The target is a bacterial phosphoenolpyruvate--glycerone phosphotransferase.

Target sequence: MGGFKNADGKPVLLRMVKEIQDNKAYLGEVDGLIGDGDHGMNMNKGFTVFETRFKDEDISFTDGLDELGMILLNEIGGSMGPIYGTIFMDMAEAGAELEEISLEDFGGMLTAGLDGLCGIVEAKVGDKTLVDTLSPAAKAVGDGAKAGEDFAGTLDKMKEAARAGRDSTKDMTAKYGRSSRLGERSRGVLDAGATSCCIILEAMADGIKEILNG

Starting minibinder sequence: GIVVLTRAELEALARRMLRKEGVDEDDIDEFIRILKHNIFGDVEDPDDDVEFDDDALDLLIAAYVKRYRKRNGQ

Structure prediction before any mutation:
């Protein structure tokens, strides 16, 4: 029934930063095929601002998510700033009072982030957005918690769900954003937001597993 | 879609949208600072044009109004 201490979670956030930074060019390529090509640069900018401010500061997992969310809202252009900003700040709020974060707590945080996003967008699964990644990932964690599964094993299932969700966007027609102007021509390419969401969720899973195993 | 307004016109539009949502003037000023980083880019002159995606502006306002209402217990 283990969890991880909220106060120990900064390395998880820095792993997310590292993976976004390492995938800047890839995200630009994916976005550039049917969008404006800015997604990688914008994500890298926001996550690097977080790293610069907090690499040498003590900050908890949930306080760090709140600060990252605010940075993304304030600092990066386009739709992804308010989108990721809302997700991270609502996750942070859901876990703000927790000293230790259990699997059930982590599932509640992911669900809170998804619900917060759905309060400001109309996108649903099937519409070729990051909802296609986050929704099945949140469901996988919630299901694992309800079943009494162990945290690390459930995080592996979350990663599998995120990858399947990302990959499913390849066959979808974009309903939102710049790529929606392409209609059927948007098919055959991954959604950039779904791709970055998968990168973030995988980094989060791997970072948490590292703490759990330590 | 893509819209072009002067910086001053965009600021006035954003203020009008937030007033419609009941946001106080001090908090609207906070939003205008966010708008500088998200949409204005390097445009500083109030008479210069800003090109932006109005869907992105709508999302930014929705995210801010949500934060405002939580901060004020709504």
């Amino acid at each position: 029934m283990g969890g991880f201490k909220n106060a120990d979670g900064k390395p998880v956030l820095l792993r997310m930063v590292k993976e976004i930074q390492d995938n800047k060019a890839y995200l630009g390529e994916v976005d550039g095929l049917i969008g404006d090509g800015d997604h990688g640069m914008n994500m890298n900018k926001g996550f690097t601002v977080f790293e610069t401010r907090f690499k040498d500061e003590d900050i908890s997992f949930t306080d760090g998510l709140d600060e990252l969310g605010m940075i993304l809202l304030n600092e990066i252009g386009g739709s992804m700033g308010p989108i990721y900003g809302t997700i991270f700040m609502d996750m942070a709020e859901a876990g703000a009072e927790l000293e230790e974060i259990s699997l059930e707590d982590f599932g509640g945080m992911l669900t809170a982030g998804l619900d917060g996003l759905c309060g400001i967008v109309e996108a649903k699964v099937g519409d070729k957005t990051l909802v296609d990644t986050l929704s099945p990932a949140a469901k996988a964690v919630g299901d694992g918690a309800k079943a009494g599964e162990d945290f690390a094993g459930t995080l592996d299932k979350m990663k599998e769900a995120a990858r399947a969700g990302r990959d499913s966007t390849k066959d979808m027609t974009a309903k939102y954003g710049r790529s929606s102007r392409l209609g059927e021509r948007s098919r055959g390419v991954l959604d950039a937001g779904a791709t970055s969401c998968c990168i973030i969720l995988e980094a989060m899973a791997d970072g948490i597993k590292e703490i759990l195993n330590g | 879609g893509i819209v072009v307004l002067t910086r001053a016109e965009l600021e006035a539009l954003a203020r009008r949208m937030l007033r419609k949502e009941g946001v106080d003037e001090d908090d609207i000023d906070e939003f205008i600072r966010i708008l500088k980083h998200n949409i204005f880019g390097d445009v500083e002159d109030p008479d210069d044009d800003v090109e932006f995606d109005d869907d992105a502006l709508d999302l930014l306002i929705a995210a801010y109004v949500k934060r405002y209402r939580k901060r004020n217990g709504q």

Every structure and change in binding described here comes from a computational model, not from measurement.

Problem: What does N38S, in the binder's second helix, do?

Solution: Predicted binding is unchanged. Asparagine hydrogen-bonds to the backbone of target I76 and rests against G77, while the shorter serine only grazes them. These contacts seem dispensable here, and the starting design remains the incumbent.

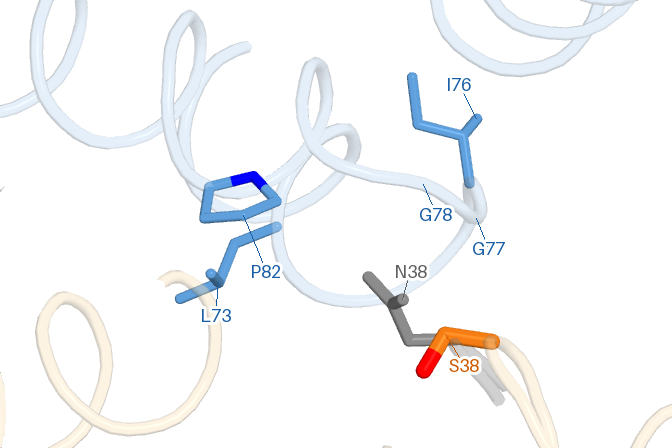
N38S near target I76, G77 and G78, with the old side chain gray, the new one orange and target residues blue. These views use one predicted model apiece and draw its polar contacts as dashes; the description keeps to bonds found in a majority of the models.

Problem: How does R67H, in the third helix, fare?

Solution: It is computed to be neutral and is set aside. Histidine lies against target M89 just as arginine does, so either seems adequate for this contact.

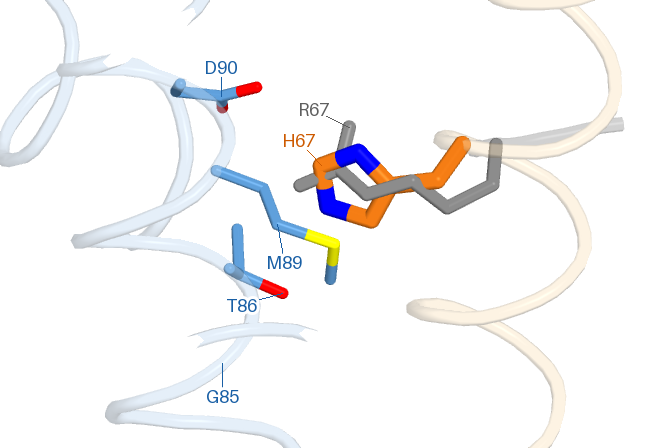
R67H beside target T86, M89 and D90.

Problem: What follows from A56L, also in the third helix?

Solution: The design comes out level in the prediction, and the incumbent stays. Alanine scarcely reaches target G78 and S79. Leucine settles against S79, but that added nonpolar contact apparently offers little.

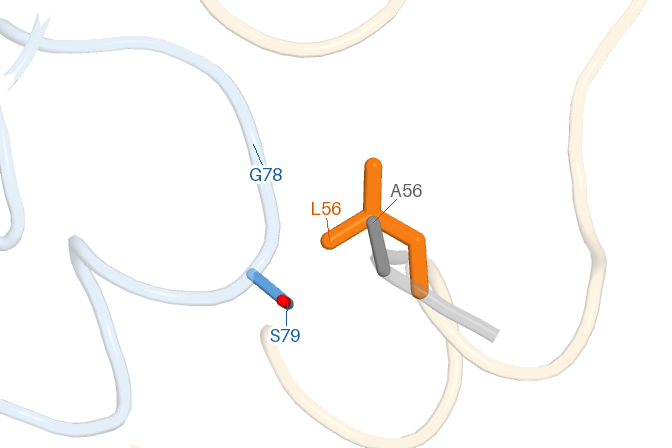
A56L next to target G78 and S79.

Problem: What about L18M + L59M, in the first and third helices?

Solution: The pair is computed to be unfavorable. Binder position 18 has no lasting target contact before or after. At 59, methionine keeps leucine's contacts with target P82, I83 and I120 but trades S79 for V121. Either a poorer fit there or a change within the binder could be responsible.

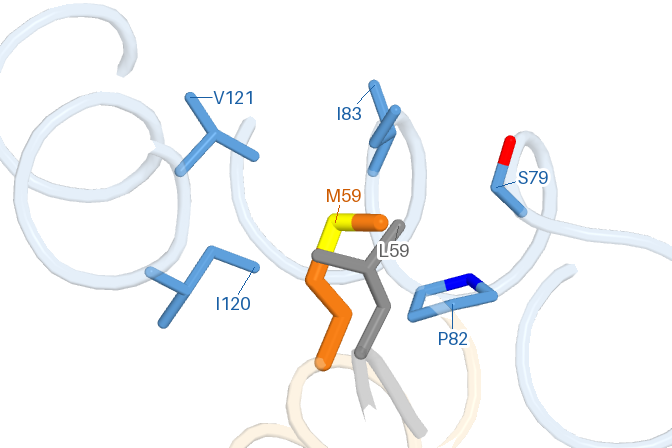
L59M among target S79, P82, I83, I120 and V121.

Problem: How does L59D compare with the incumbent?

Solution: Predicted binding is reduced. Leucine covers a largely nonpolar patch of target S79, P82, I83 and I120, whereas aspartate cannot be placed reliably. Burying a charge there is plausibly costly.

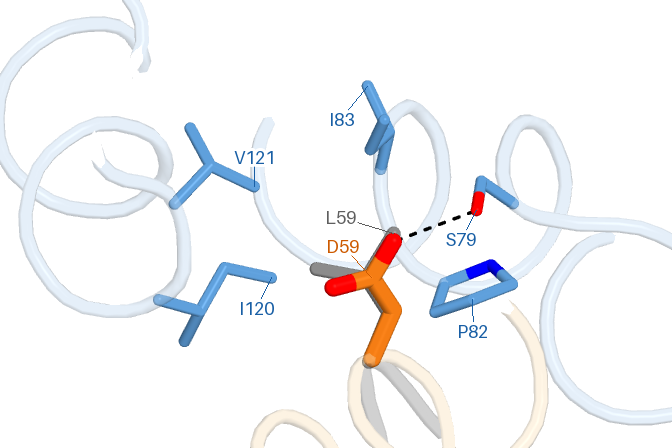
L59D facing target P82, I83 and I120.

Problem: What happens with K66N, further along the third helix?

Solution: Predicted binding holds steady, and lysine stays. Its salt bridge to target D90 disappears, and asparagine merely brushes G119 and I120. Binder K70 also pairs with target D90, which may cushion the loss.

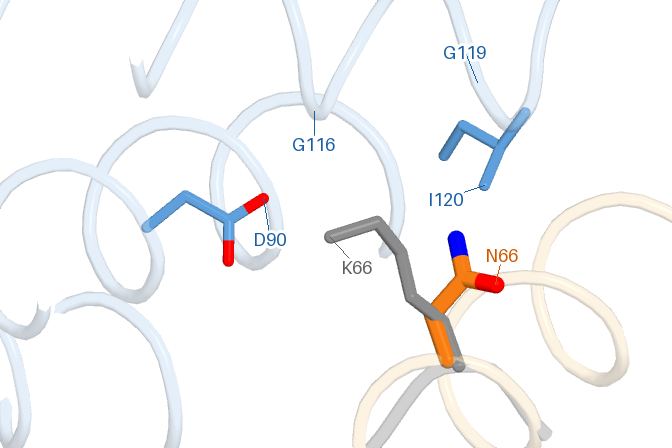
K66N near target D90, G119 and I120.

Problem: Where does L59S + A62L, both in the third helix, land?

Solution: It comes out behind in the prediction. Serine replaces leucine's broad packing with a hydrogen bond to the backbone of target I120, a residue that position 62 touches before and after. Elsewhere, target R181 gains packing from binder I2 and a salt bridge from binder E51. Lost nonpolar coverage may outweigh these gains, though neither substitution is tested alone.

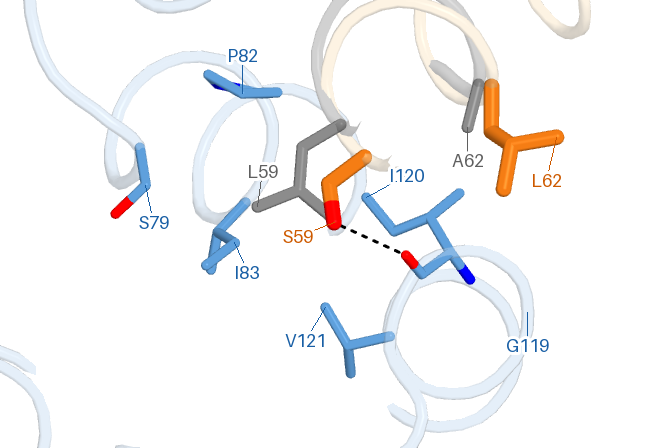
L59S + A62L around target P82, I83 and I120.

Problem: What is the effect of A56T?

Solution: It is predicted to boost binding, and this design becomes the incumbent. Where alanine hardly meets the target, threonine sits against G78 and hydrogen-bonds to S79. Since leucine makes no difference here, a compact polar side chain seems to suit this spot.

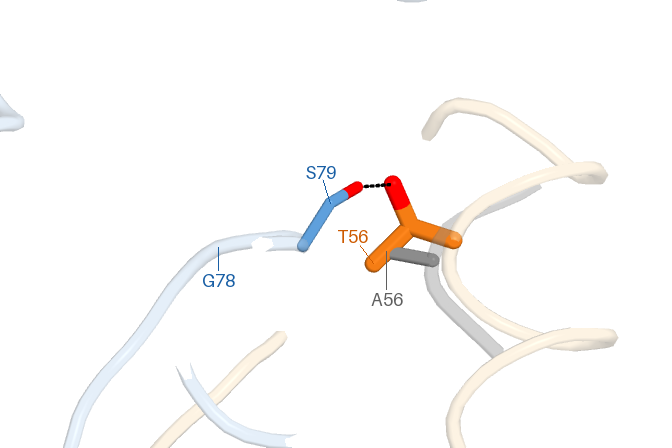
A56T beside target G78 and S79.

Problem: What does K66R + R67Q do in the third helix?

Solution: Predicted binding is improved, and both substitutions carry forward. At 66, arginine keeps the incumbent lysine's salt bridge to target D90 and contact with G116, but leaves T86. At 67, glutamine stays against target M89 and adds a hydrogen bond to D90. Richer polar bonding around that aspartate may explain the gain, but the credit belongs to the pair.

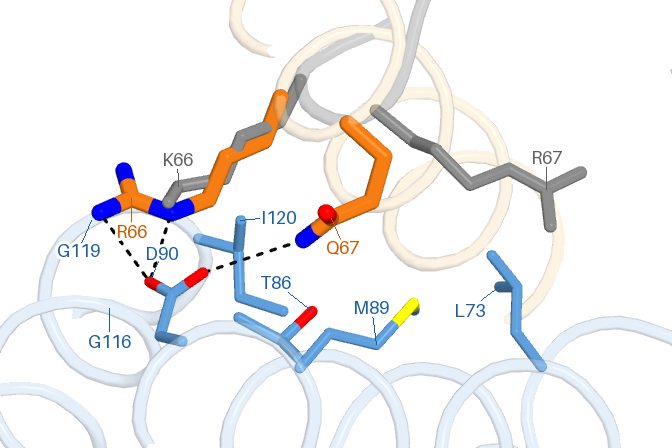
K66R + R67Q near target T86, M89, D90 and G116.

Problem: How does A63K, midway along the third helix, turn out?

Solution: It is expected to hurt severely. Alanine nestles against target P82, while the model finds no dependable placement for lysine. A long, charged side chain probably has no room at this close, nonpolar contact.

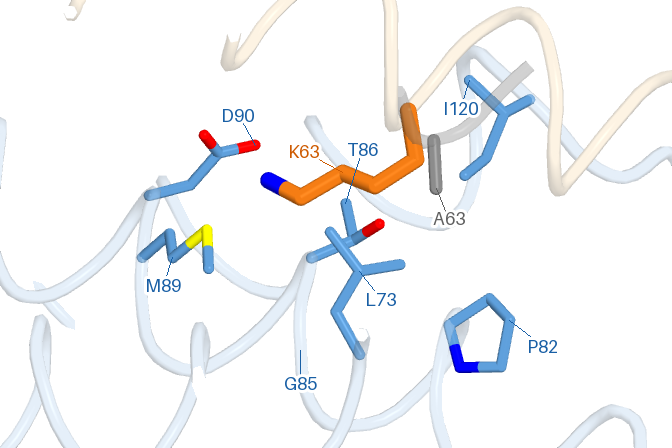
A63K among target P82, G85, T86 and M89.

Problem: What comes of H37N, in the second helix?

Solution: It is computed to be favorable and joins the incumbent. Histidine leans on target E75, whereas asparagine hydrogen-bonds to the backbone of N74. The small amide seems well placed to satisfy an exposed backbone group.

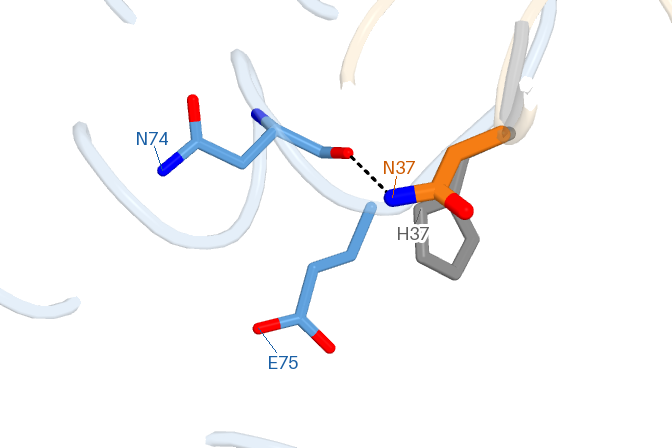
H37N next to target N74 and E75.

Problem: What about I34Y + T56W, in the second and third helices?

Solution: This design comes out far behind in the prediction. Tyrosine loses most of isoleucine's contact with target N74, while tryptophan, like threonine, meets G78. Binder L60 gains contact with target L73, but binder N37 and N38 lose their bonds to the target backbone, and N38 also leaves target G77. The added bulk may displace the second helix, with either ring potentially responsible.

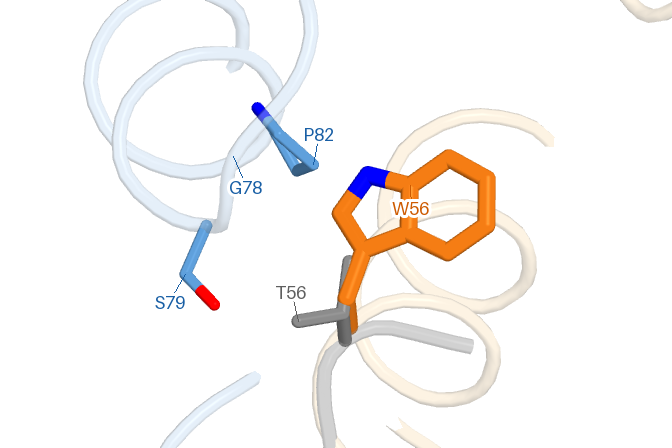
T56W beside target G78, S79 and P82.

Problem: What does V3E, in the binder's first strand, do?

Solution: Predicted binding is unchanged, so valine stays. Neither side chain holds a contact with the target, which probably explains why the new charge is tolerated.

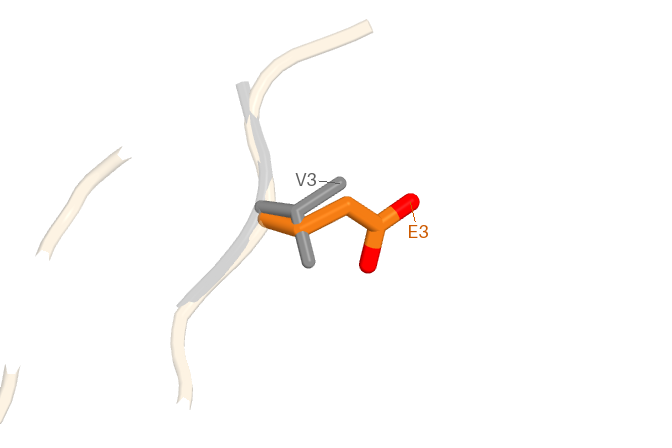
V3E, with no target residue near enough to be drawn.

Problem: How does R66N fare?

Solution: It is predicted to diminish binding. Arginine's salt bridge to target D90 and packing against G116 vanish, and asparagine puts nothing lasting in their place. The earlier K66N is neutral, so arginine may contribute more than lysine, or the substitutions adopted since may make this position matter more.

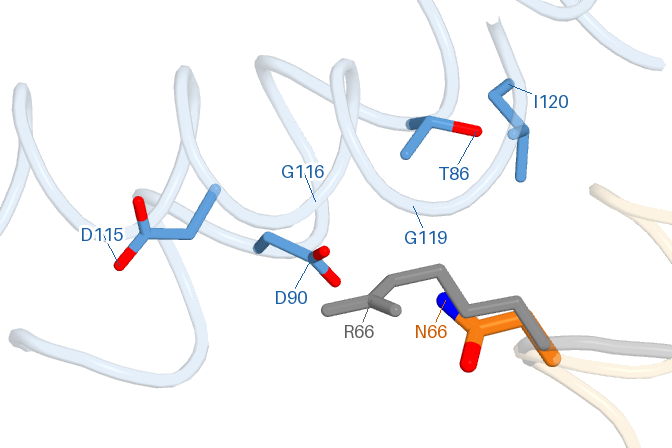
R66N near target D90, G116 and I120.

Problem: What happens with N38Y, in the second helix?

Solution: Predicted binding is sharply reduced. In the incumbent, asparagine hydrogen-bonds to the backbone of target I76 and G78 and touches G77. Tyrosine bonds to the backbone of target L72, L73 and I76 and spreads over L73, I76, G77, G78 and P82, while binder T56 loses target G78. This wealth of contacts does not explain the drop. Because serine is tolerated earlier, crowding of the loop is a reasonable guess.

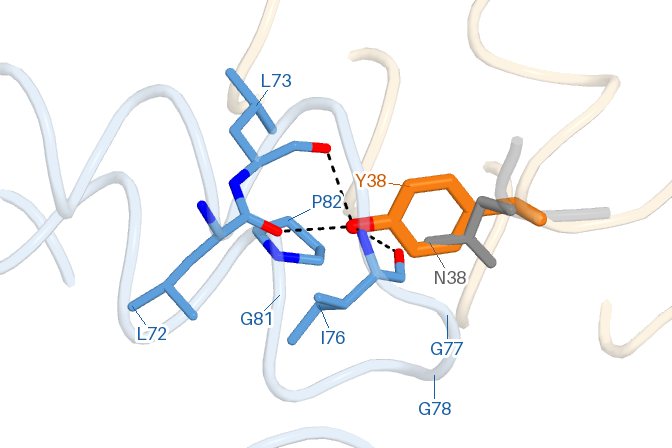
N38Y among target L72, L73, I76, G77, G78 and P82.

Problem: Where does N38Q + L60Y, in the second and third helices, land?

Solution: The pair is expected to hurt. Glutamine bonds to the target backbone at N74 and I76 instead of I76 and G78, and its packing shifts from G77 to I76. Tyrosine keeps leucine's contact with target P82, adds L73 and bonds to the backbone of I76 and G78. Meanwhile, binder N37 loses its bond to target N74, and binder T56 leaves target G78. The larger residues may gain contacts at their neighbors' expense, though their separate effects are unknown.

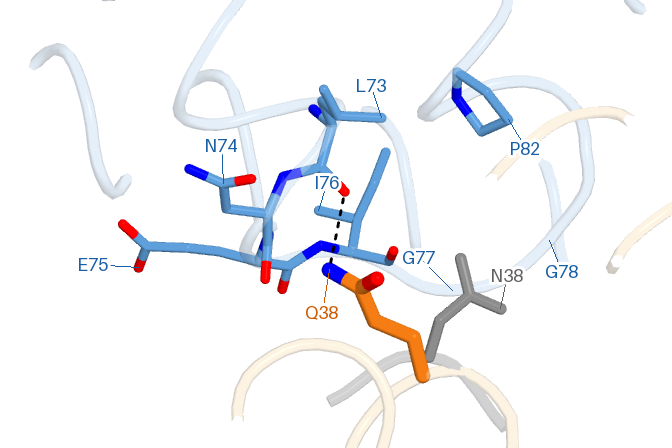
N38Q beside target N74, I76, G77 and G78.

Problem: What is the effect of R66Y?

Solution: It is computed to be unfavorable. Tyrosine lies against target T86, D90, G116 and I120, but replaces arginine's salt bridge to D90 with a hydrogen bond. Binder K70 also stops packing against target E93. Together with R66N, this suggests that positive charge matters more here than contact area, at least in the incumbent.

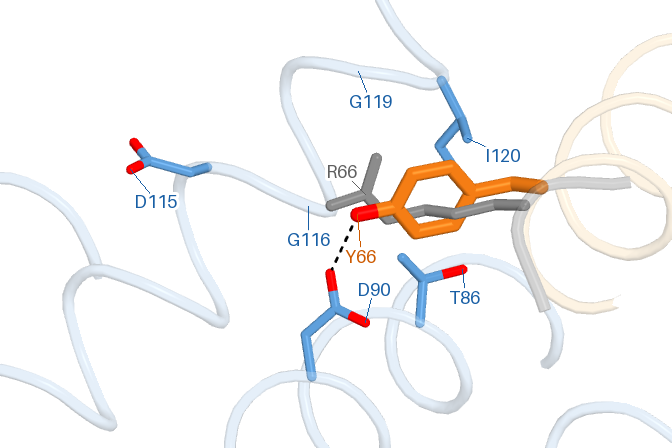
R66Y among target T86, D90, G116 and I120.

The best design overall is H37N + A56T + K66R + R67Q, which comes out far ahead of the start in the prediction and has a confidently modelled interface.

Final sequence: GIVVLTRAELEALARRMLRKEGVDEDDIDEFIRILKNNIFGDVEDPDDDVEFDDDTLDLLIAAYVRQYRKRNGQ

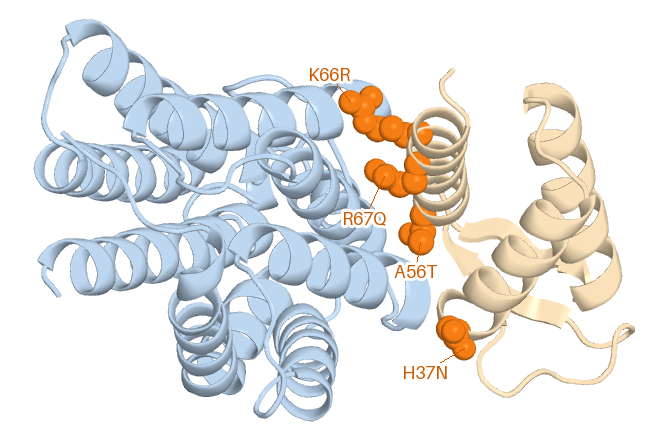
The final complex, with the target pale blue, the binder pale orange and side chains that differ from the start as orange spheres.

What, then, does this target want? The predictions favor a nonpolar center on the binder's third helix: L59 across target S79, P82, I83 and I120, L60 and a small A63 against target P82, and A62 against target I120. Beside it they favor long, positive side chains, with binder R66 and K70 pairing with target D90, and K70 also with target E93. Binder Q67 rests on target M89, although its hydrogen bond to D90 is absent from the final model.

Around the target's I76 to G78 loop, the predictions favor compact polar residues. Binder N37 and N38 bond to the target backbone, and binder T56 sits against target G78, though its bond to S79 does not persist. Binder I34 and I2 add packing against target N74 and R181, respectively.

The predictions argue against charge at binder positions 59 and 63, an aromatic ring at 38, and neutral replacements for R66. Added bulk at 34, 56 and 60 is suspect too, but only from paired substitutions. A close fit that preserves neighboring contacts tends to fare better in the model than a larger side chain that simply touches more of the target.